Design review of a minibinder against a Poribacteria oxidoreductase domain

An arginine on a loop of the target was the most distinctive residue of this site, met in the starting design by binder backbone and side chains alike. The target was the Gfo/Idh/MocA-like oxidoreductase N-terminal domain-containing protein from Poribacteria bacterium, and the binder was an 82-residue helical minibinder.

Target sequence: MTLKWGVLGAGSVAQRRAMPAINKAKNAELHALLSRNTDRAKQLADEYGAIKAYTTVDALLADDALDAIYISTPVHLHCEQVVAAAERGLHVLCDKPMALTPQE

Starting binder sequence: MTEKELISELRKVEMNFYNMSEEEVLSKLRKIIVKFYKDNGMEISEEDVDKKAFEIINKMDDQDPDDDLDEFLLDLKKIVLQ

In silico complex, binder last:
């Protein structure tokens, strides 16, 4: 079974780590990504092999083919984004902070 | 508009970056830049306003999860001031 992932936040970390990791995983497929710049979204989708490129969170989360969302936006935005994805029944993985912040 | 107020306006856009269309973000950034220049007696071409706005959009789109927000906003201010 192959899980279809959408990547919310296609910044430097997502490009270097999350999207390559999804593409290498045997049970995962990079289905969609979101970038706010239309040309950049299309370029990244072509480069990393995503089937869909979105420019809004609503459009990404409305893609019925998705099983999971990887969130790689700034941490202070994660709470709202996690809630939105969970309300759609998606599995959610947030890019983790490394440091000392133990709570939340 | 002061530099402190510029930071505040840029922060509002950053907090809502993913809740707006690209056109809405661009429109807000253009207004912020034009007002800052006008209020400080400075001139700026439409081409330069667009350049700065797109550079800021690209910076926000490339933001990493653990980037320091205060340092990030100072970098955006530098883009406006250049």
């Amino acid at each position: 079974m192959t899980l279809k992932w959408g990547v919310l936040g296609a910044g430097s970390v997502a490009q270097r780590r999350a999207m390559p990791a999804i593409n290498k995983a045997k049970n995962a497929e990079l289905h969609a990504l979101l970038s706010r710049n239309t040309d950049r979204a299309k370029q990244l989708a072509d480069e990393y092999g995503a089937i869909k490129a979105y420019t809004t969170v609503d459009a990404l989360l409305a893609d019925d083919a998705l099983d999971a969302i990887y969130i790689s936006t700034p941490v202070h935005l994660h709470c709202e984004q996690v809630v939105a994805a969970a309300e759609r029944g998606l599995h959610v993985l947030c890019d983790k902070p490394m440091a000392l912040t133990p709570q939340e | 508009m002061t530099e402190k107020e510029l930071i505040s306006e840029l922060r509002k856009v950053e907090m809502n970056f993913y809740n707006m269309s690209e056109e809405e973000v661009l429109s807000k950034l253009r207004k912020i830049i034009v007002k800052f220049y006008k209020d400080n007696g400075m001139e700026i071409s439409e081409e330069d306003v667009d350049k700065k706005a797109f550079e800021i959009i690209n910076k926000m789109d490339d933001q990493d999860p653990d980037d320091d927000l205060d340092e990030f906003l100072l970098d955006l201010k530098k883009i406006v001031l250049q």

That arginine, Arg36, lay against the end of the binder's first helix and part of its third, while the binder loop after the third helix ran past target Val13 and Pro74. All structures and outcomes here were computed, and none was measured. Each variant was built on the best design so far, called the current lead, and compared with it. Swaps always refer to binder residues.

1. M20R and D61F were made together. Met20, in the loop after the first helix, had hydrogen-bonded through its backbone to target Arg36. Asp61, in the third helix, had hydrogen-bonded to target Ser35 and the Arg36 backbone and formed a salt bridge with Arg40. The predicted effect on affinity was a decline from the starting design. The variant could not be placed reliably on the target. Losing the aspartate's polar bonds was a plausible cause, though the two swaps were not separated.

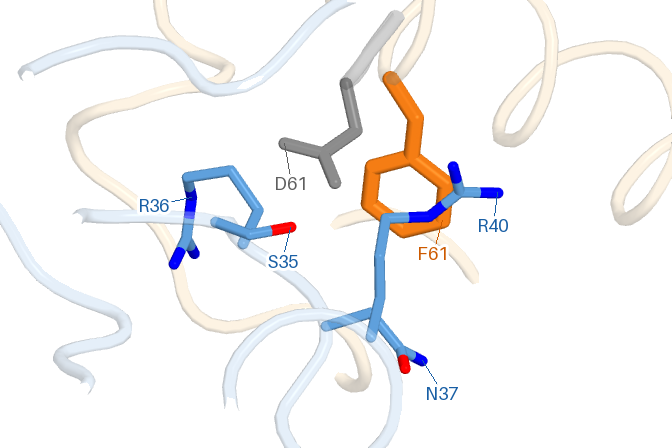
D61F is shown with the old side chain in gray, the new one in orange, and target Ser35, Arg36, Asn37 and Arg40 in blue. Each close-up shows one of several predicted models, with close polar atoms joined by dashes; the description keeps to bonds found in a majority of the models.

2. Q63M changed a glutamine in the loop after the third helix that had rested on target Pro74. It seemed that the swap left predicted affinity higher, and this variant became the current lead. Methionine kept the Pro74 contact, and its nonpolar chain probably suited the proline ring better than an amide did. Elsewhere, binder Tyr18 gained contact with target Leu8, binder Asn19 a hydrogen bond to target Glu80, and binder Asp64 contact with target Gly11.

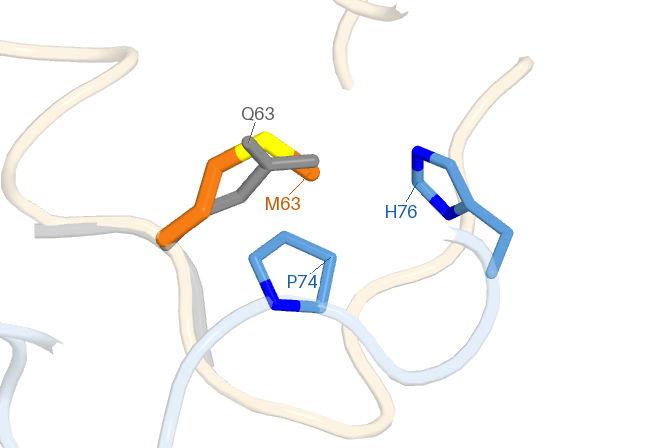
Q63M is shown beside target Pro74 and His76.

3. D61S shortened the third-helix aspartate that had engaged target Ser35, Arg36 and Arg40. When it was introduced, the computed verdict for binding was severe impairment. No dependable binding arrangement emerged. Serine can form hydrogen bonds but lacks aspartate's charge and reach. Together with the earlier phenylalanine variant, this suggested that the site called for a carboxylate able to bridge Ser35 and Arg40.

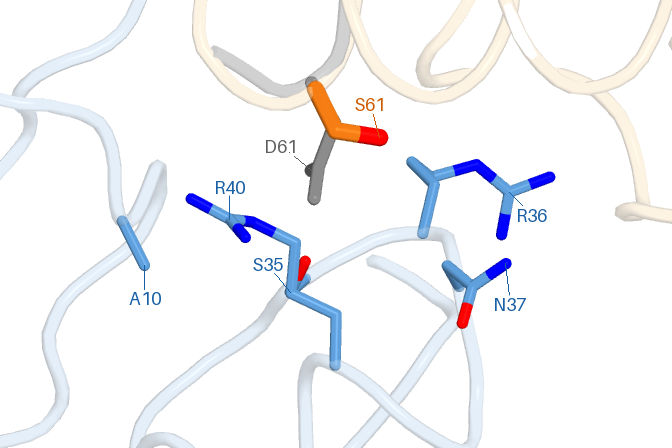
D61S is shown with target Ala10, Ser35, Arg36, Asn37 and Arg40.

4. E22K was paired with D64E. Glu22, in the second helix, had only grazed target Arg36, Asn37, Thr38 and Thr55. The loop residue Asp64 had sat against target Gly11, Ser12 and Val13, hydrogen-bonding to the backbone of the latter two. Once both swaps were in place, binding was expected to fall far below that of the current lead. The binder's position was left uncertain. Glutamate's extra carbon may have pushed the carboxylate out of register with the target backbone, but a lysine near Arg36 could also have contributed.

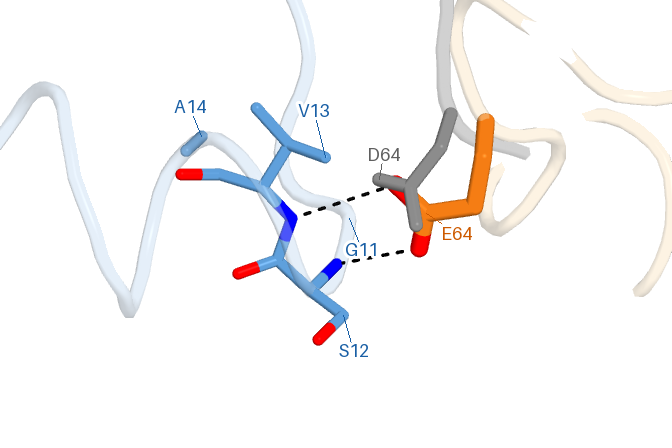
D64E is shown with target Gly11, Ser12, Val13 and Ala14.

5. D64L replaced only that loop aspartate, the partner of the target's Ser12 and Val13 backbone. The predicted effect on affinity was a steep decline from the current lead, and the model gave no trustworthy complex. Those target residues begin a helix, where exposed backbone NH groups commonly welcome a small anion. Leucine is similarly branched but cannot accept hydrogen bonds through its side chain, which probably explained the loss.

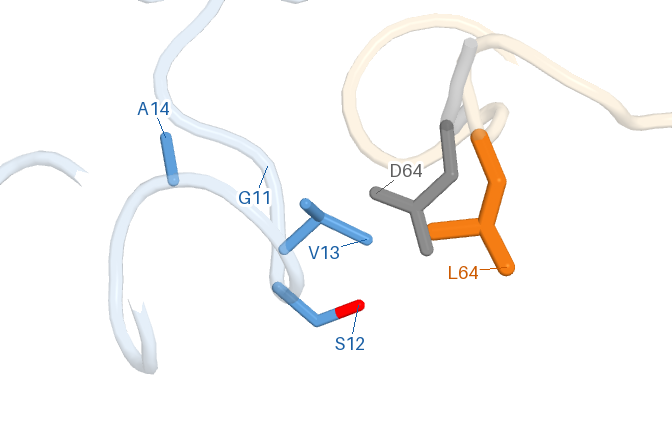
D64L is shown against the target stretch from Gly11 to Ala14.

6. P65Y altered the next loop residue, which had nestled against target Val13, Ser72 and Asp95 and shared a backbone-to-backbone hydrogen bond with Val75. The swap appeared to leave modelled affinity much lower. New contacts could not be assigned with confidence. Tyrosine was probably too large for this recess, and removing proline may also have loosened the loop.

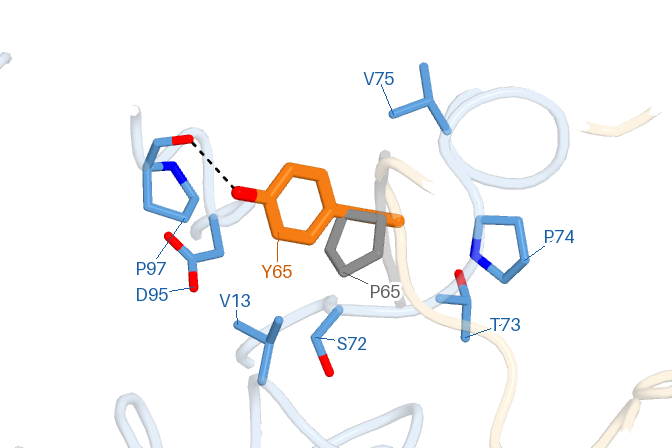
P65Y is shown among target Val13, Ser72, Val75 and Asp95.

7. Y18Q came with M20H. Tyr18, near the end of the first helix, had lain among target Leu8, Leu34, Arg36, Val57, Thr73 and Leu77, and the binder's Met20 backbone had bonded to Arg36. With the pair introduced, the computed verdict for binding was heavy impairment. No convincing placement was found. Glutamine likely filled that largely hydrophobic pocket poorly, although a cost from His20 could not be excluded.

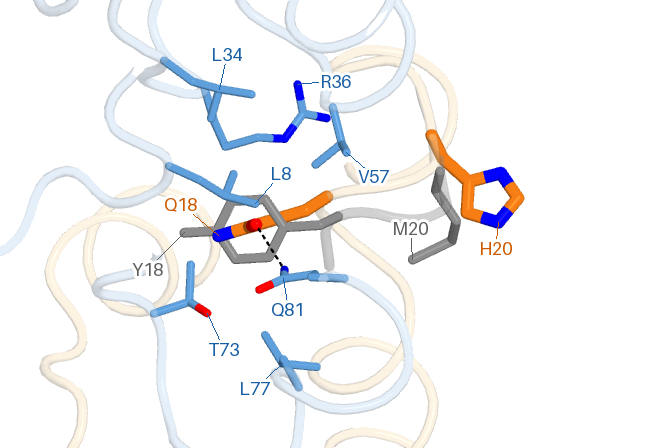
Y18Q and M20H are shown with target Leu8, Leu34, Arg36, Val57, Thr73 and Leu77.

8. F17Y added a hydroxyl to a first-helix residue that had leaned on target Arg36 and hydrogen-bonded to it through the backbone. Once this variant was considered, binding was expected to decrease relative to the current lead. Tyrosine retained both interactions, so the contacts did not explain the result.

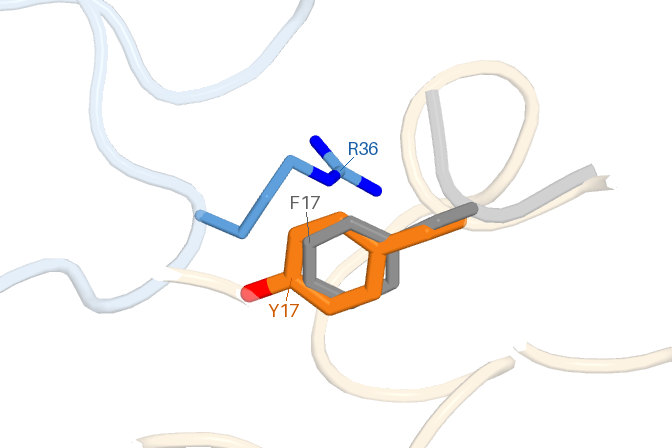
F17Y is shown next to target Arg36.

9. D62Y and D66N removed two acidic side chains. Asp62, in the third helix, had formed a salt bridge with target Arg40, and Asp66, in the following loop, had touched target Pro97. The predicted effect on affinity was an improvement, and both swaps joined Q63M in the current lead. Tyr62 lay against Arg40 and hydrogen-bonded to it, while Asn66 stayed on Pro97. Aromatic packing on the arginine may have helped, as may less crowding of negative charge in this acidic binder segment. Neither swap could be credited alone.

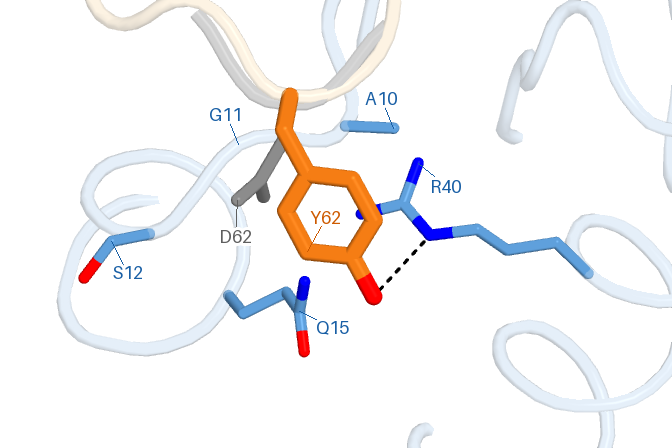
D62Y is shown with target Gly11, Ser12, Gln15 and Arg40.

10. E14N changed a first-helix glutamate that had both packed against target His76 and hydrogen-bonded to it. It seemed that the swap left predicted affinity lower. Asparagine preserved the hydrogen bond but lost the packing, and a new contact between binder Met63 and His76 did not compensate. Glutamate's length, and perhaps its charge, appeared to suit the histidine better.

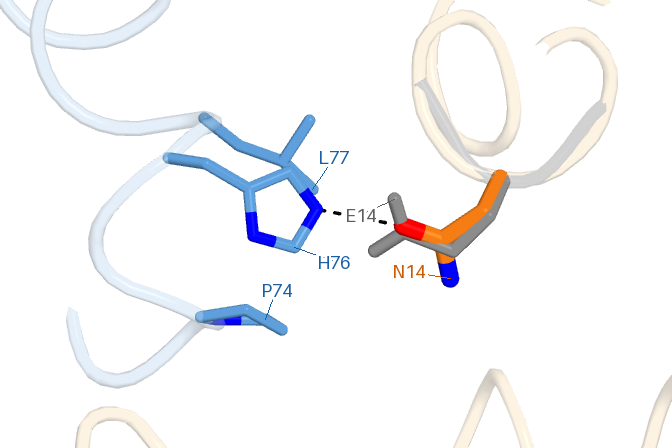
E14N is shown near target Pro74, His76 and Leu77.

11. D64N and P65V changed adjacent loop residues. Asp64 had held the backbone of target Ser12 and Val13, and Pro65 had met target Val13, Ser72, Val75 and Asp95. When both were introduced, the computed verdict for binding was impairment. Asn64 kept only its packing on Val13. Val65 reached further, to target Lys96 and Pro97, but lost the hydrogen bond to Val75. Binder Tyr62, Met63 and Asn66 gained contacts with target Gly11, His76 and the Met98 backbone, respectively. The lost hydrogen bonds apparently mattered more than these additions.

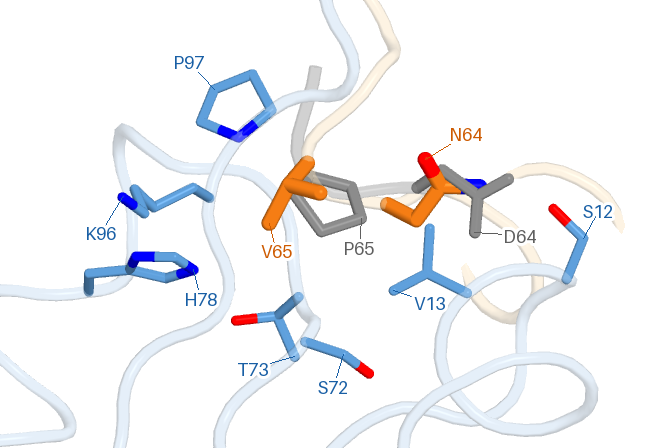
P65V and D64N are shown with target Ser12, Val13, Ser72, Lys96 and Pro97.

12. E22M replaced the second-helix glutamate, which by then only brushed target Arg36. Once the swap was made, binding was expected to increase, and it was carried into the current lead. Met22 settled against Arg36. A flexible nonpolar chain lying along the arginine probably offered more than a carboxylate that had formed no salt bridge with it.

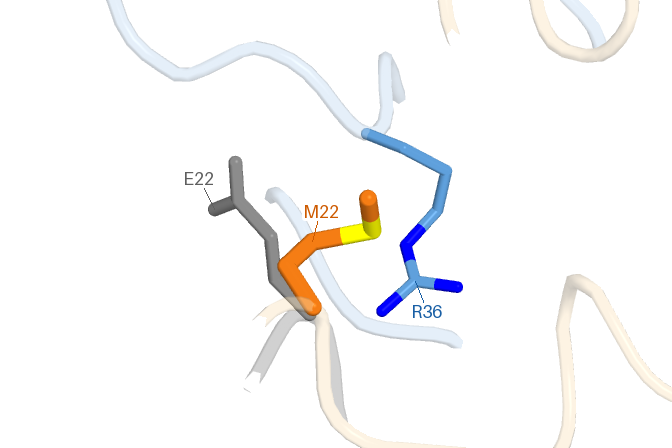
E22M is shown beside target Arg36.

13. E14D was combined with P65Q. Glu14 had engaged target His76, while Pro65 had fitted against target Val13, Ser72, Thr73 and Asp95 and bonded to the Val75 backbone. The predicted effect on affinity was a decline from the current lead. Asp14, like asparagine before it, kept the hydrogen bond without the packing, again hinting that length mattered. Gln65 hydrogen-bonded to Ser72, touched Lys96 and moved its backbone bond to Thr73. Binder Met63 and Asn66 picked up target His76 and Val13, respectively, but binder Asp64 lost its packing against target Gly11 and Ser12, suggesting a shifted loop. Either swap could have caused the decline.

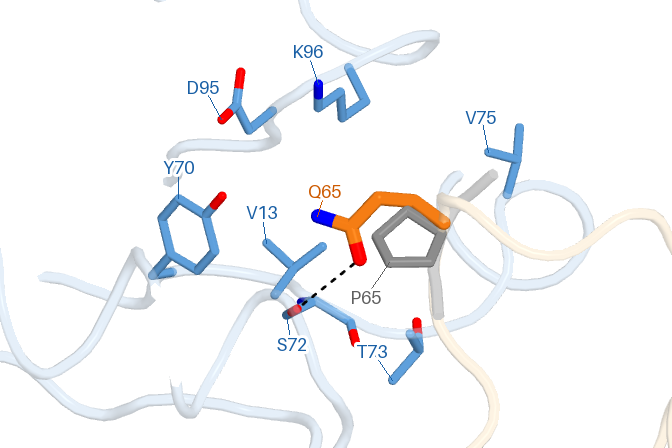
P65Q is shown among target Val13, Ser72, Thr73, Val75, Asp95 and Lys96.

14. M63W put tryptophan in place of the loop methionine resting on target Pro74. The swap appeared to leave modelled affinity far lower, with no reliable fit to the target. Since glutamine and methionine had both been accommodated, the likeliest reading was that this position had room for a flexible chain but not a broad, rigid ring.

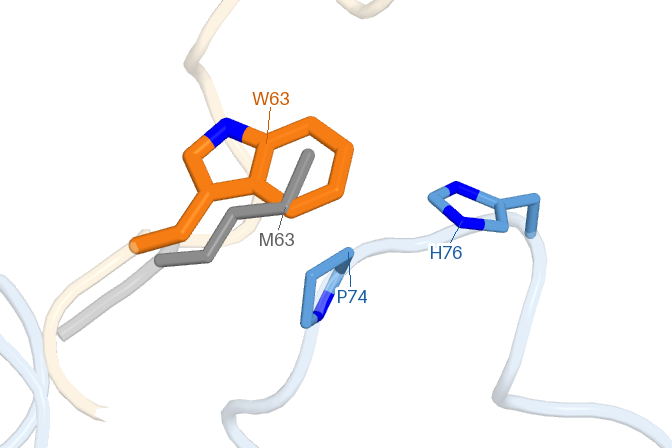
M63W is shown with target Pro74 and His76.

15. D64H and P65Y placed rings at the loop positions that had bonded to the backbone of target Ser12, Val13 and Val75. With these introduced, the computed verdict for binding was severe impairment. The complex was too uncertain for its contacts to be read. The result agreed with P65Y alone, so histidine's own effect remained unknown.

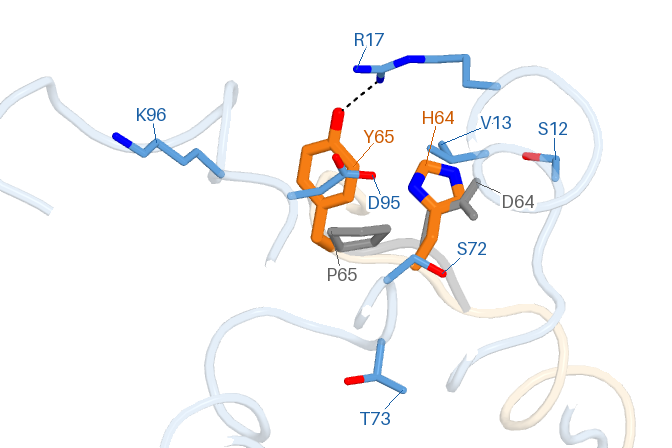
P65Y and D64H are shown with target Ser12, Val13, Arg17, Ser72 and Asp95.

16. S21A accompanied Y62F. Ser21, in the loop after the first helix, had scarcely reached target Arg36, and Tyr62 had packed and hydrogen-bonded with target Arg40. Once this variant was considered, binding was expected to stay about level, and the current lead was retained. Ala21 remained marginal, while Phe62 lost the hydrogen bond, stayed on Arg40 and touched target Gly11. The hydroxyl therefore seemed dispensable, unless the two swaps offset each other.

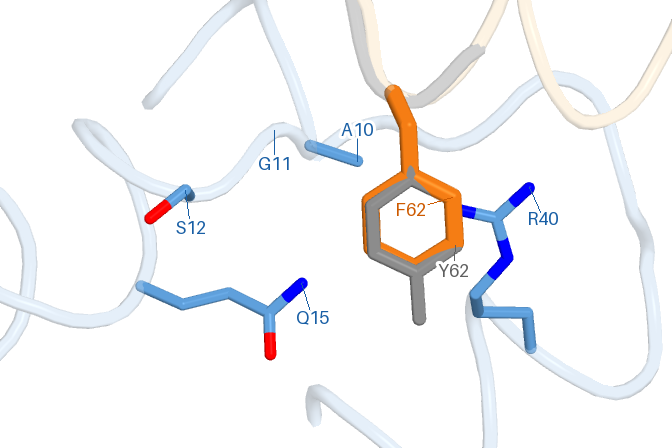
Y62F is shown with target Gly11, Ser12, Gln15 and Arg40.

The best design overall carried E22M, D62Y, Q63M and D66N. Its predicted binding was far better than that of the starting design, and its interface was modelled with confidence.

Final binder sequence: MTEKELISELRKVEMNFYNMSMEEVLSKLRKIIVKFYKDNGMEISEEDVDKKAFEIINKMDYMDPNDDLDEFLLDLKKIVLQ

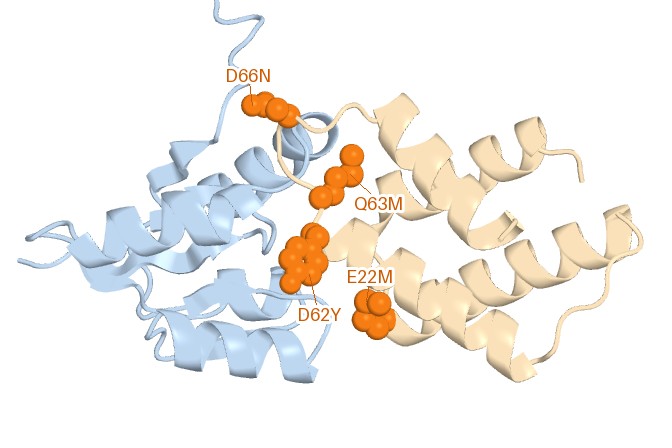
The whole final complex is shown with the target in pale blue, the binder in pale orange, and the side chains that differ from the start as orange spheres.

The predictions favored a binder anchored by two aspartates, Asp61 at target Ser35, Arg36 and Arg40, and Asp64 at the backbone of target Ser12 and Val13. They favored compact Pro65 beside target Val13 and Ser72, and the full length of Glu14 against target His76. Binder Tyr18 filled the hydrophobic pocket and appeared worth keeping, though it was changed only as part of a pair.

Around those anchors, the predictions preferred methionine at binder position 22 on target Arg36 and at position 63 on target Pro74, and phenylalanine over tyrosine at position 17. An aromatic ring at binder position 62 against target Arg40 was favored in company with binder Asn66. They argued against giving up either anchoring aspartate, shortening the side chain at position 14, or placing large rings at positions 63 and 65.